Reshaping a nanobody against the phosphocarrier protein HPr

The target is HPr from Eubacteriales, a small protein that relays a phosphoryl group during bacterial sugar uptake. The site is a patch where its first strand runs beside its last helix.

Target sequence: MESFTYTIKCEIGIHARPAAMLVKQTQSYTSEVILSAQGKRANAKKLLAVLKLGVSKEVKVTVTLEGPDEAKEAQILEQYFQKNL

Starting nanobody: EVQLVESGGGLVQPGGSLRLSCAASGRTFDIHAMAWFRQAPGQEREFVAGINLINGRTLYADSVRGRFTNSRDNSKNTLYLQMNSLRAEDTAVYYCAAKEGDSTFVPPTESLYNYWGQGTLVTVSS

Predicted complex (target, then binder):
Amino acid sequence: MESFTYTIKCEIGIHARPAAMLVKQTQSYTSEVILSAQGKRANAKKLLAVLKLGVSKEVKVTVTLEGPDEAKEAQILEQYFQKNL
Amino acid sequence: EVQLVESGGGLVQPGGSLRLSCAASGRTFDIHAMAWFRQAPGQEREFVAGINLINGRTLYADSVRGRFTNSRDNSKNTLYLQMNSLRAEDTAVYYCAAKEGDSTFVPPTESLYNYWGQGTLVTVSS
Repeated sequence: MESFTYTIKCEIGIHARPAAMLVKQTQSYTSEVILSAQGKRANAKKLLAVLKLGVSKEVKVTVTLEGPDEAKEAQILEQYFQKNL
Repeated sequence: EVQLVESGGGLVQPGGSLRLSCAASGRTFDIHAMAWFRQAPGQEREFVAGINLINGRTLYADSVRGRFTNSRDNSKNTLYLQMNSLRAEDTAVYYCAAKEGDSTFVPPTESLYNYWGQGTLVTVSS
């Protein structure tokens, strides 16, 4: 299991297009990917789950990866968050 | 602001040993990983070794595994790189880097590191 935290900088948060793009990114991974924020959890490969999480700007999220490629995918996903969210 | 200052570089013969130091100062509370990168003449900067300061996990590049060891002195906010069995291909400027943010891993990706030292030259030559 690998994890990281990130404070969202994107103005609209993880909604609409940012949520869809994040889901597309994580659907390519072999790892299970869980987003946690504000006491809620979501499968990051499921668009409706991510949208229900309701993450806005300035919210700190925890991202957890578990799978055979978790080490590689964790660093790729953290870089993705820094560039896009 | 975090400042990183490397020291301990110099000229050493093949097969020799050297210990690099990286002193961290300033607002270091949010620093959760530190690493060494190196850049040889005409080459891109590459990851050498790193340590997660929270859980103690280490990562080594394949080219240095078994020869180099990361360690730290918590009382001095100092990261060390013990380099043994040095080879000509280890000649490079060695950079210390520090990463903010919680994580369980040590990333070898330089873009994830927030602060960088100015480097210390290591020359391995007979």

Residues are numbered sequentially along each chain, without an antibody numbering scheme. All structures and shifts in binding here come from computation, not experiment.

At the start, the binder's CDR3 loop makes most of the contacts, spanning the strand and the helix, while Arg57 in CDR2 reaches the target's Glu2. Every change is made in the binder, and each variant is compared with the current lead, initially the starting nanobody.

What do R57M, F105W and P107L do together? Arg57 forms a salt bridge with the target's Glu2, Phe105 rests against its Glu2, Phe4, Ala74 and Gln75, and Pro107 grazes its Gln75.

Prediction: Computed binding goes down, and no reliable pose emerges. Methionine cannot keep the salt bridge and tryptophan may be too bulky, but the effects cannot be separated. The starting design stays.

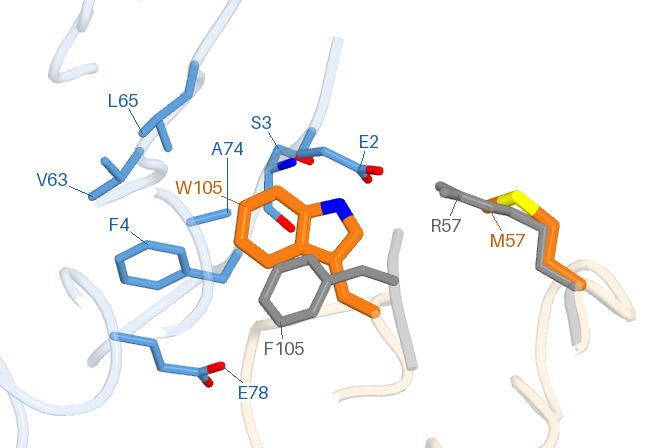
F105W and R57M near the target's Glu2, Phe4 and Ala74, with the designs superimposed, old side chains gray, new ones orange and target residues blue. In every panel, a dashed line is a polar contact in that particular model; only those that persist from model to model count as bonds in the text.

How does D102Q fare? Asp102, in CDR3, lies against the target's Thr5, and their backbones share a hydrogen bond.

Prediction: The change is predicted to be beneficial and becomes the current lead. Gln102 keeps the backbone pairing and adds a hydrogen bond from its backbone to Thr5, while the binder's Thr109 now meets the target's Gln79. Shedding a negative charge may suit a site that carries glutamates.

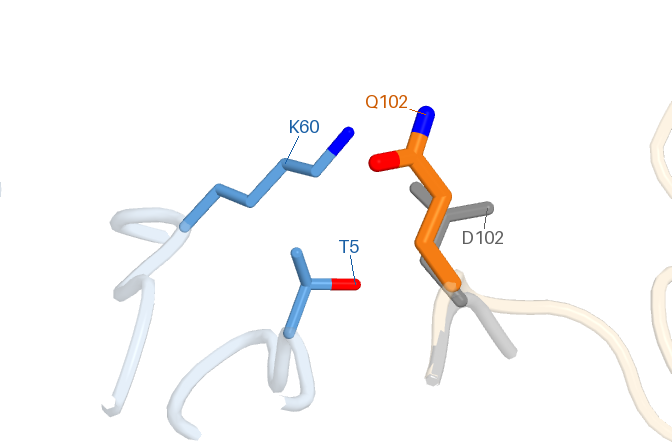
D102Q beside the target's Thr5 and Lys60.

What follows from T104K with P108E? In CDR3, Thr104 hydrogen-bonds to the target's Glu2 and the backbone of its Ser3, while Pro108 brushes its Gln75.

Prediction: Computed binding drops sharply, leaving the placement uncertain. A long lysine probably cannot reproduce threonine's short-range bonds, though Glu108 may also contribute. Neither change is kept.

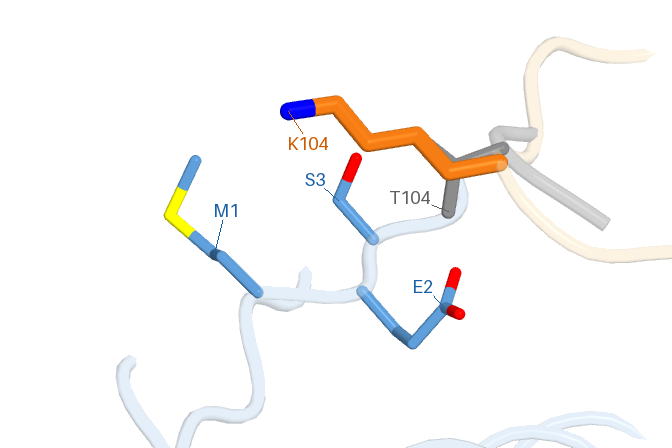
T104K near the target's Met1, Glu2 and Ser3.

What about L59P with L112Y? Leu59 in CDR2 lightly touches the target's Gln75, and Leu112 in CDR3 leans on its Glu78 and Gln82.

Prediction: The pair is predicted to be strongly deleterious and is dropped, with no dependable pose. Proline could distort the binder's strand, and tyrosine could crowd the target's helix.

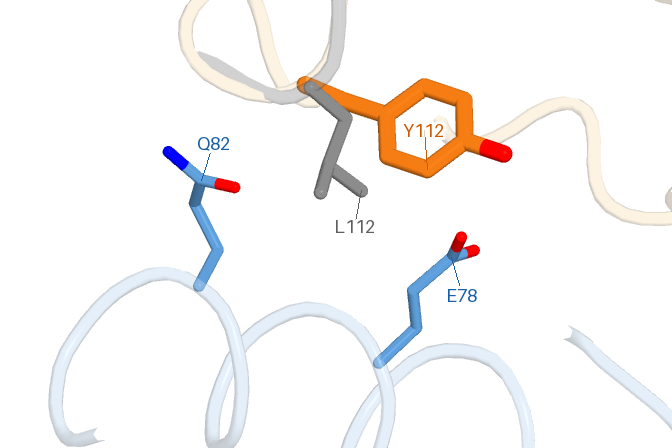
L112Y near the target's Glu78 and Gln82, with the designs superimposed.

What does F29D do? Phe29 sits in CDR1 and has no lasting contact with the target.

Prediction: The change is predicted to be neutral. Asp29 also stays clear of the target, which probably explains why so different a side chain matters so little. The current lead is unchanged.

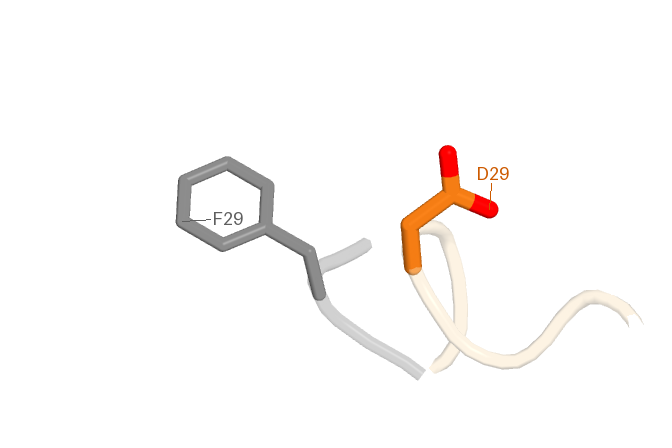
F29D, with no target residue close enough to be drawn.

How do P108E and L112Y behave as a pair? Pro108 skims the target's Gln75, and Leu112 contacts its Glu78 and Gln82.

Prediction: Computed binding falls steeply, and the complex cannot be modelled with confidence. Added charge near Glu78 or added bulk against the helix could be responsible. Both changes are set aside.

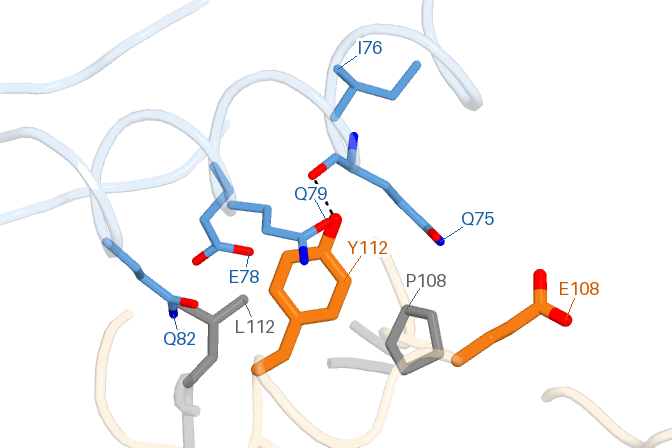
L112Y and P108E near the target's Gln75, Glu78, Gln79 and Gln82.

What happens with F105L and P107Y? Phe105 bridges the target's strand (Glu2, Phe4) and helix (Ala74, Gln75, Glu78), while Pro107 just reaches its Glu78.

Prediction: A strongly deleterious effect is predicted, without a trustworthy pose, so the current lead stands. Leucine offers less surface than the aromatic ring, and losing proline may loosen the loop.

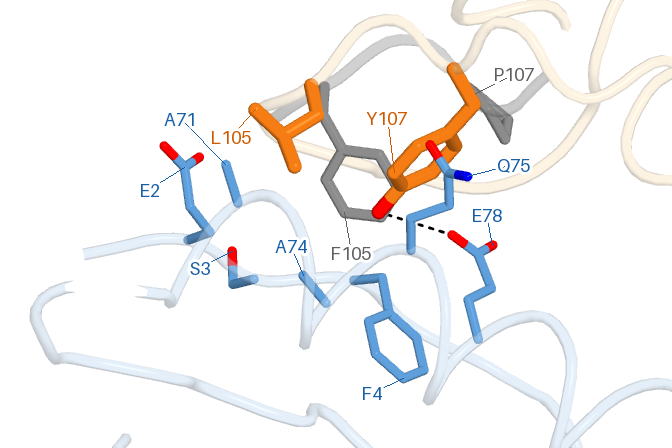
F105L and P107Y near the target's Phe4, Ala74, Gln75 and Glu78.

What comes of T109D with L112Y? Thr109 in CDR3 rests on the target's Gln79, and Leu112 on its Glu78 and Gln82.

Prediction: Computed binding goes far down, no clear pose is found, and the variant is discarded. Tyr112 has now appeared with different partners and the same result, which casts suspicion on it and leaves Asp109 hard to judge.

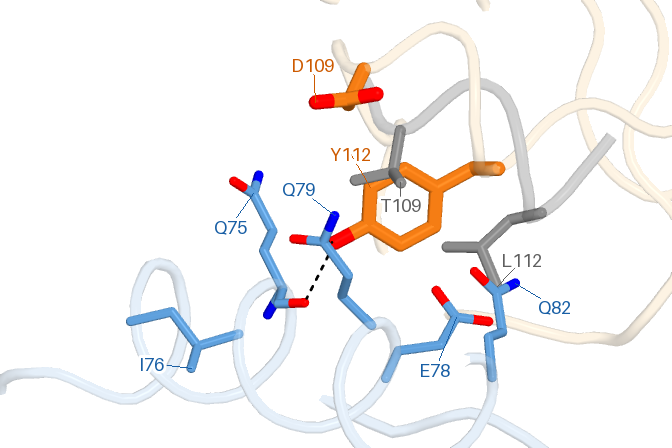
L112Y and T109D near the target's Glu78, Gln79 and Gln82.

What do S103A, P108I and T109D do together? Ser103 in CDR3 lies against the target's Phe4, Pro108 grazes its Gln75, and Thr109 touches its Gln79.

Prediction: Computed binding goes up greatly, and this variant becomes the current lead. The binder shifts position. Asp109 forms a salt bridge with the target's Lys83, the backbones of Ile108 and Asp109 hydrogen-bond to its Gln79, and Ala103 only brushes its Glu78 and Gln82.

Elsewhere, the binder's Thr104 backbone bonds to Glu78 and its Leu59 meets Gln75. Its Lys99 loses a salt bridge to Glu78, and its Gln102 trades backbone bonds to Thr5 for a side-chain bond. The new charge pair and the backbone NH freed by replacing proline plausibly favor the helix, but no single change can take the credit.

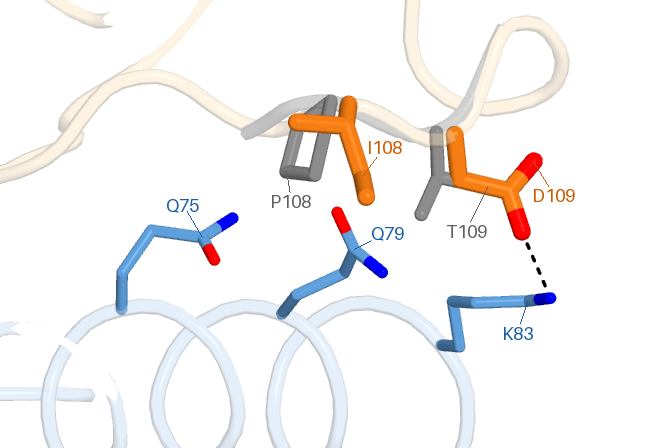
T109D and P108I near the target's Gln75, Gln79 and Lys83, with the designs superimposed.

How do T104K, I108E and D109A fare? Thr104 bonds through its backbone to the target's Glu78, Ile108 and Asp109 do likewise to its Gln79, and Asp109 pairs with its Lys83.

Prediction: The set is predicted to be highly deleterious, with no settled pose, and is not kept. Alanine cannot form the salt bridge, and the long charged side chains may disturb the loop's fit.

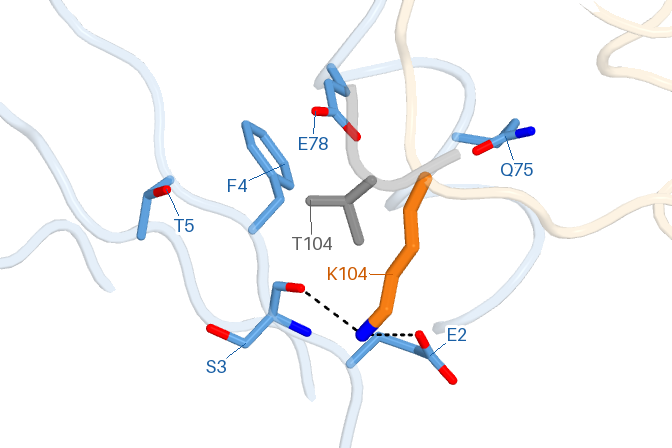
T104K near the target's Ser3, Phe4, Thr5 and Glu78.

What does K99N do? Lys99, at the base of CDR3, now makes only glancing contact with the target's Gln82.

Prediction: Computed binding declines sharply, so Lys99 stays. Asn99 has no stable contact with the target. The binder's Gln102 moves from Thr5 to Tyr6, Thr7 and Gln82, its Leu59 leaves Gln75, and its Pro107 leaves Gln79. The lysine's faint contact hardly explains so large a loss; it may help hold the loop in shape.

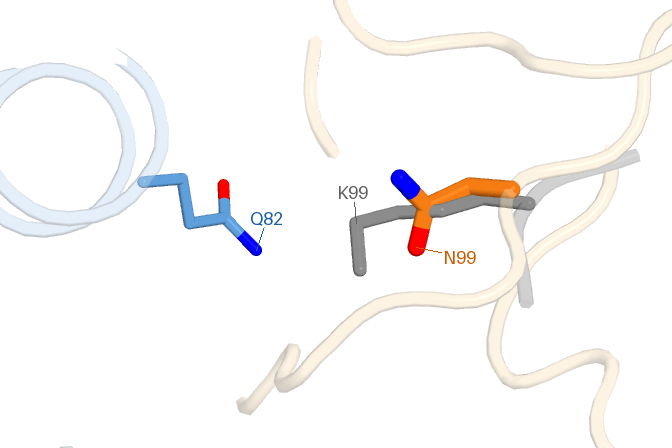
K99N beside the target's Gln82.

What follows from A103L, S111L and L112P? Within CDR3, Ala103 skims the target's Glu78 and Gln82, Ser111 grazes its Lys83, and Leu112 nestles against its Gln79, Gln82 and Lys83.

Prediction: Computed binding plunges and the pose is unresolved, so the current lead remains. Leucines may not fit where small residues sat, and proline could bend the backbone at 112.

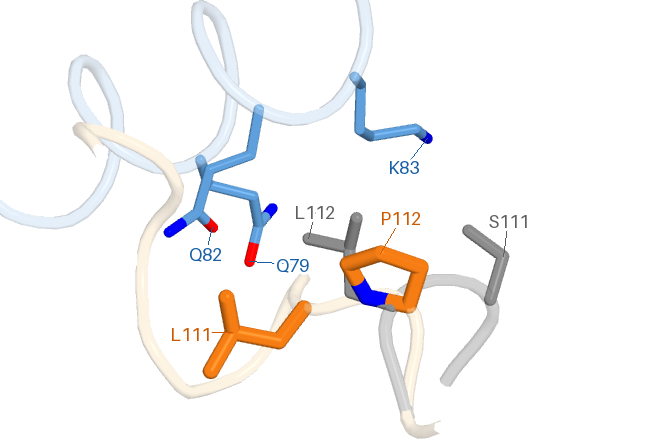
L112P and S111L near the target's Gln79, Gln82 and Lys83, with the designs superimposed.

What does L112Y do by itself? Leu112 lies against the target's Gln79, Gln82 and Lys83.

Prediction: It is predicted to be strongly deleterious, again with no credible pose, and is rejected. Tyrosine alone is enough to cause the loss here, probably because its rigid ring fits poorly where leucine meets the helix. It may well have harmed the earlier combinations too.

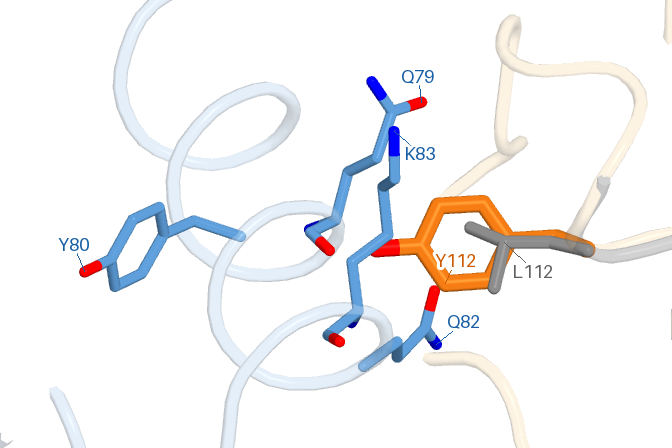
L112Y near the target's Gln79, Gln82 and Lys83, with the designs superimposed.

How does F105Q fare? Phe105 touches the target's Glu2, Phe4, Ala74, Gln75 and Glu78, and its backbone hydrogen-bonds to Glu78.

Prediction: Computed binding goes down by a wide margin, and Phe105 is retained. Gln105 keeps the helix contacts and the backbone bond but loses Glu2 and Phe4, while the binder's Pro107 leaves Gln79. The nonpolar ring seems necessary to span strand and helix.

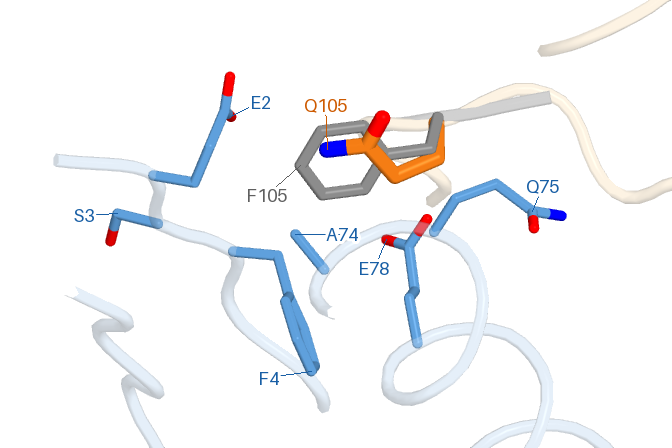
F105Q near the target's Glu2, Phe4, Ala74, Gln75 and Glu78.

What about H32T with I54R? Neither His32 in CDR1 nor Ile54 in CDR2 is in regular contact with the target.

Prediction: The pair is predicted to be beneficial and joins the current lead. Neither new residue engages the target, but the binder's Gln102 gives up its bond to Thr5, settles against Tyr6 and Thr7, and bonds to the Thr7 backbone. A similar move accompanied K99N, so these contacts alone do not explain the gain, which may be indirect.

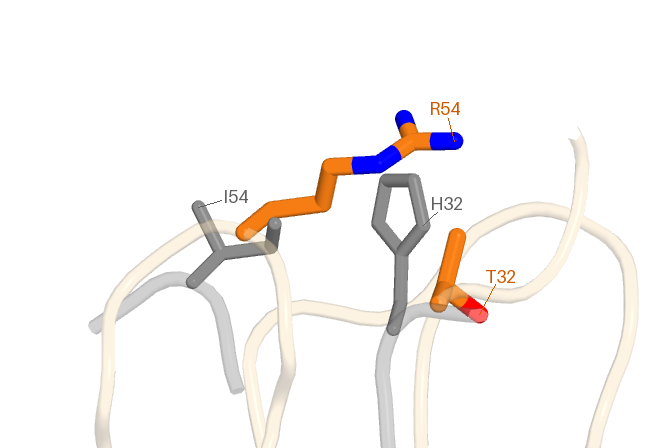
H32T and I54R, with no target residue close enough to be drawn.

What do L59D and L112M do together? Leu59 brushes the target's Gln75, and Leu112 sits against its Gln79, Gln82 and Lys83.

Prediction: Computed binding suffers a large drop, and both leucines stay. The binder is displaced: Asp59 loses touch with the target, Met112 lies on Glu78 and Gln79, and Gln102 lets go of Tyr6 and Thr7. Methionine may lack the shape that seats leucine, though the new charge at 59 could also be at fault.

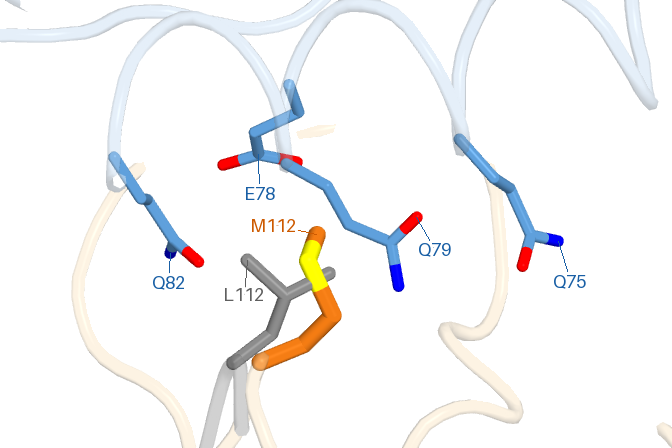
L112M near the target's Glu78, Gln79 and Gln82, with the designs superimposed.

What happens with T104L? Thr104 now rests on the target's Phe4 and hydrogen-bonds to its Glu78 through both backbone and side chain.

Prediction: The change is predicted to be markedly deleterious and is dropped. Leu104 keeps the Phe4 contact and the backbone bond, but has no hydroxyl for Glu78, and the binder's Phe105 parts from Phe4. A small hydrogen-bonding side chain appears to suit this spot, consistent with the results for lysine.

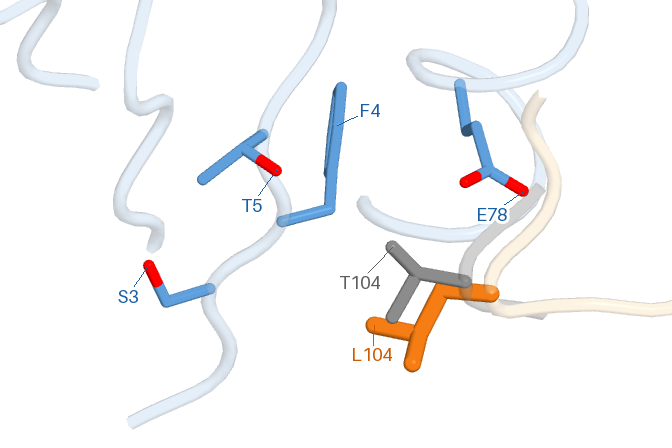
T104L near the target's Phe4 and Glu78.

How do R57I, D109E and S111G fare? Arg57 pairs with the target's Glu2, Asp109 bonds to its Gln79 and pairs with its Lys83, and Ser111 just touches Lys83.

Prediction: Computed binding falls heavily, with no convincing pose, and the current lead holds. Isoleucine removes a salt bridge, glutamate keeps the charge but lengthens its reach, and glycine adds flexibility. Any of these could matter.

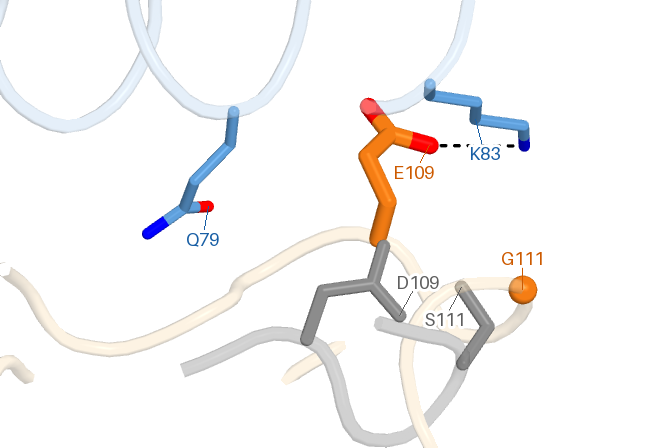
D109E and S111G near the target's Gln79 and Lys83.

What comes of Q102M, P107Y and L112N? Gln102 lies along the target's Tyr6 and Thr7 and hydrogen-bonds to its Thr7 and Gln82. Pro107 rests on its Gln79, and Leu112 on its Gln79, Gln82 and Lys83.

Prediction: The combination is predicted to be severely deleterious, with an uncertain placement, and is not kept. Losing glutamine's amide, proline's rigidity and leucine's nonpolar surface may each contribute.

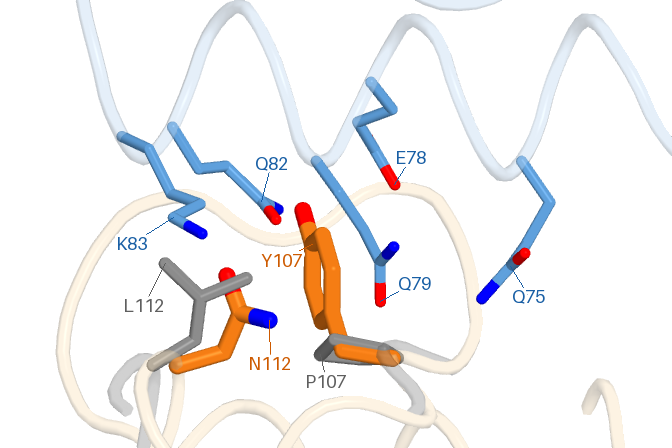
L112N and P107Y near the target's Gln79, Gln82 and Lys83, with the designs superimposed.

The best design overall carries H32T, I54R, D102Q, S103A, P108I and T109D. It is predicted to bind far better than the start, and its interface is modelled with confidence.

Final nanobody: EVQLVESGGGLVQPGGSLRLSCAASGRTFDITAMAWFRQAPGQEREFVAGINLRNGRTLYADSVRGRFTNSRDNSKNTLYLQMNSLRAEDTAVYYCAAKEGQATFVPIDESLYNYWGQGTLVTVSS

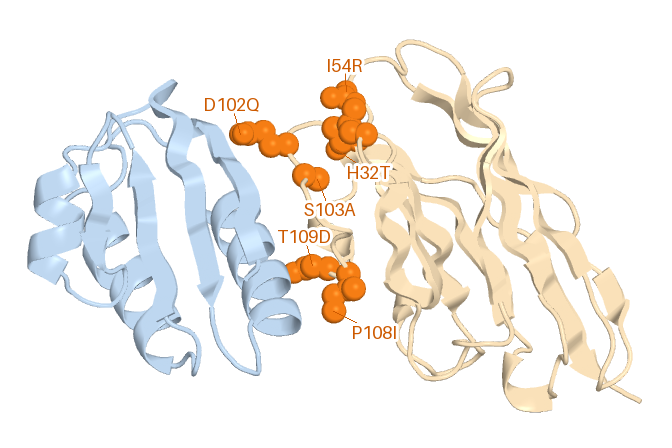
The final complex, with the target pale blue, the binder pale orange and side chains that differ from the start as orange spheres.

The predictions favor a CDR3 loop that spans this target's strand and helix. Single changes give the clearest support: an aromatic Phe105 against the target's Phe4 and Ala74, a small hydroxyl-bearing Thr104 for its Glu78, and a branched, nonpolar Leu112 against its Gln79, Gln82 and Lys83. They also favor neutral, polar glutamine over aspartate at binder position 102, and keeping Lys99 despite its modest contact.

Other preferences rest on combined changes. The binder's Asp109 and Arg57 supply opposite charges to the target's Lys83 and Glu2, while the backbone at 106, 108 and 109 hydrogen-bonds to the target's Gln75 and Gln79, with Pro107 resting on Gln79.

The predictions argue against tyrosine at binder position 112, leucine at 104, glutamine at 105 and asparagine at 99. Less directly, they also disfavor lysine at 104, glutamate at 108, and replacing Pro107 or Arg57.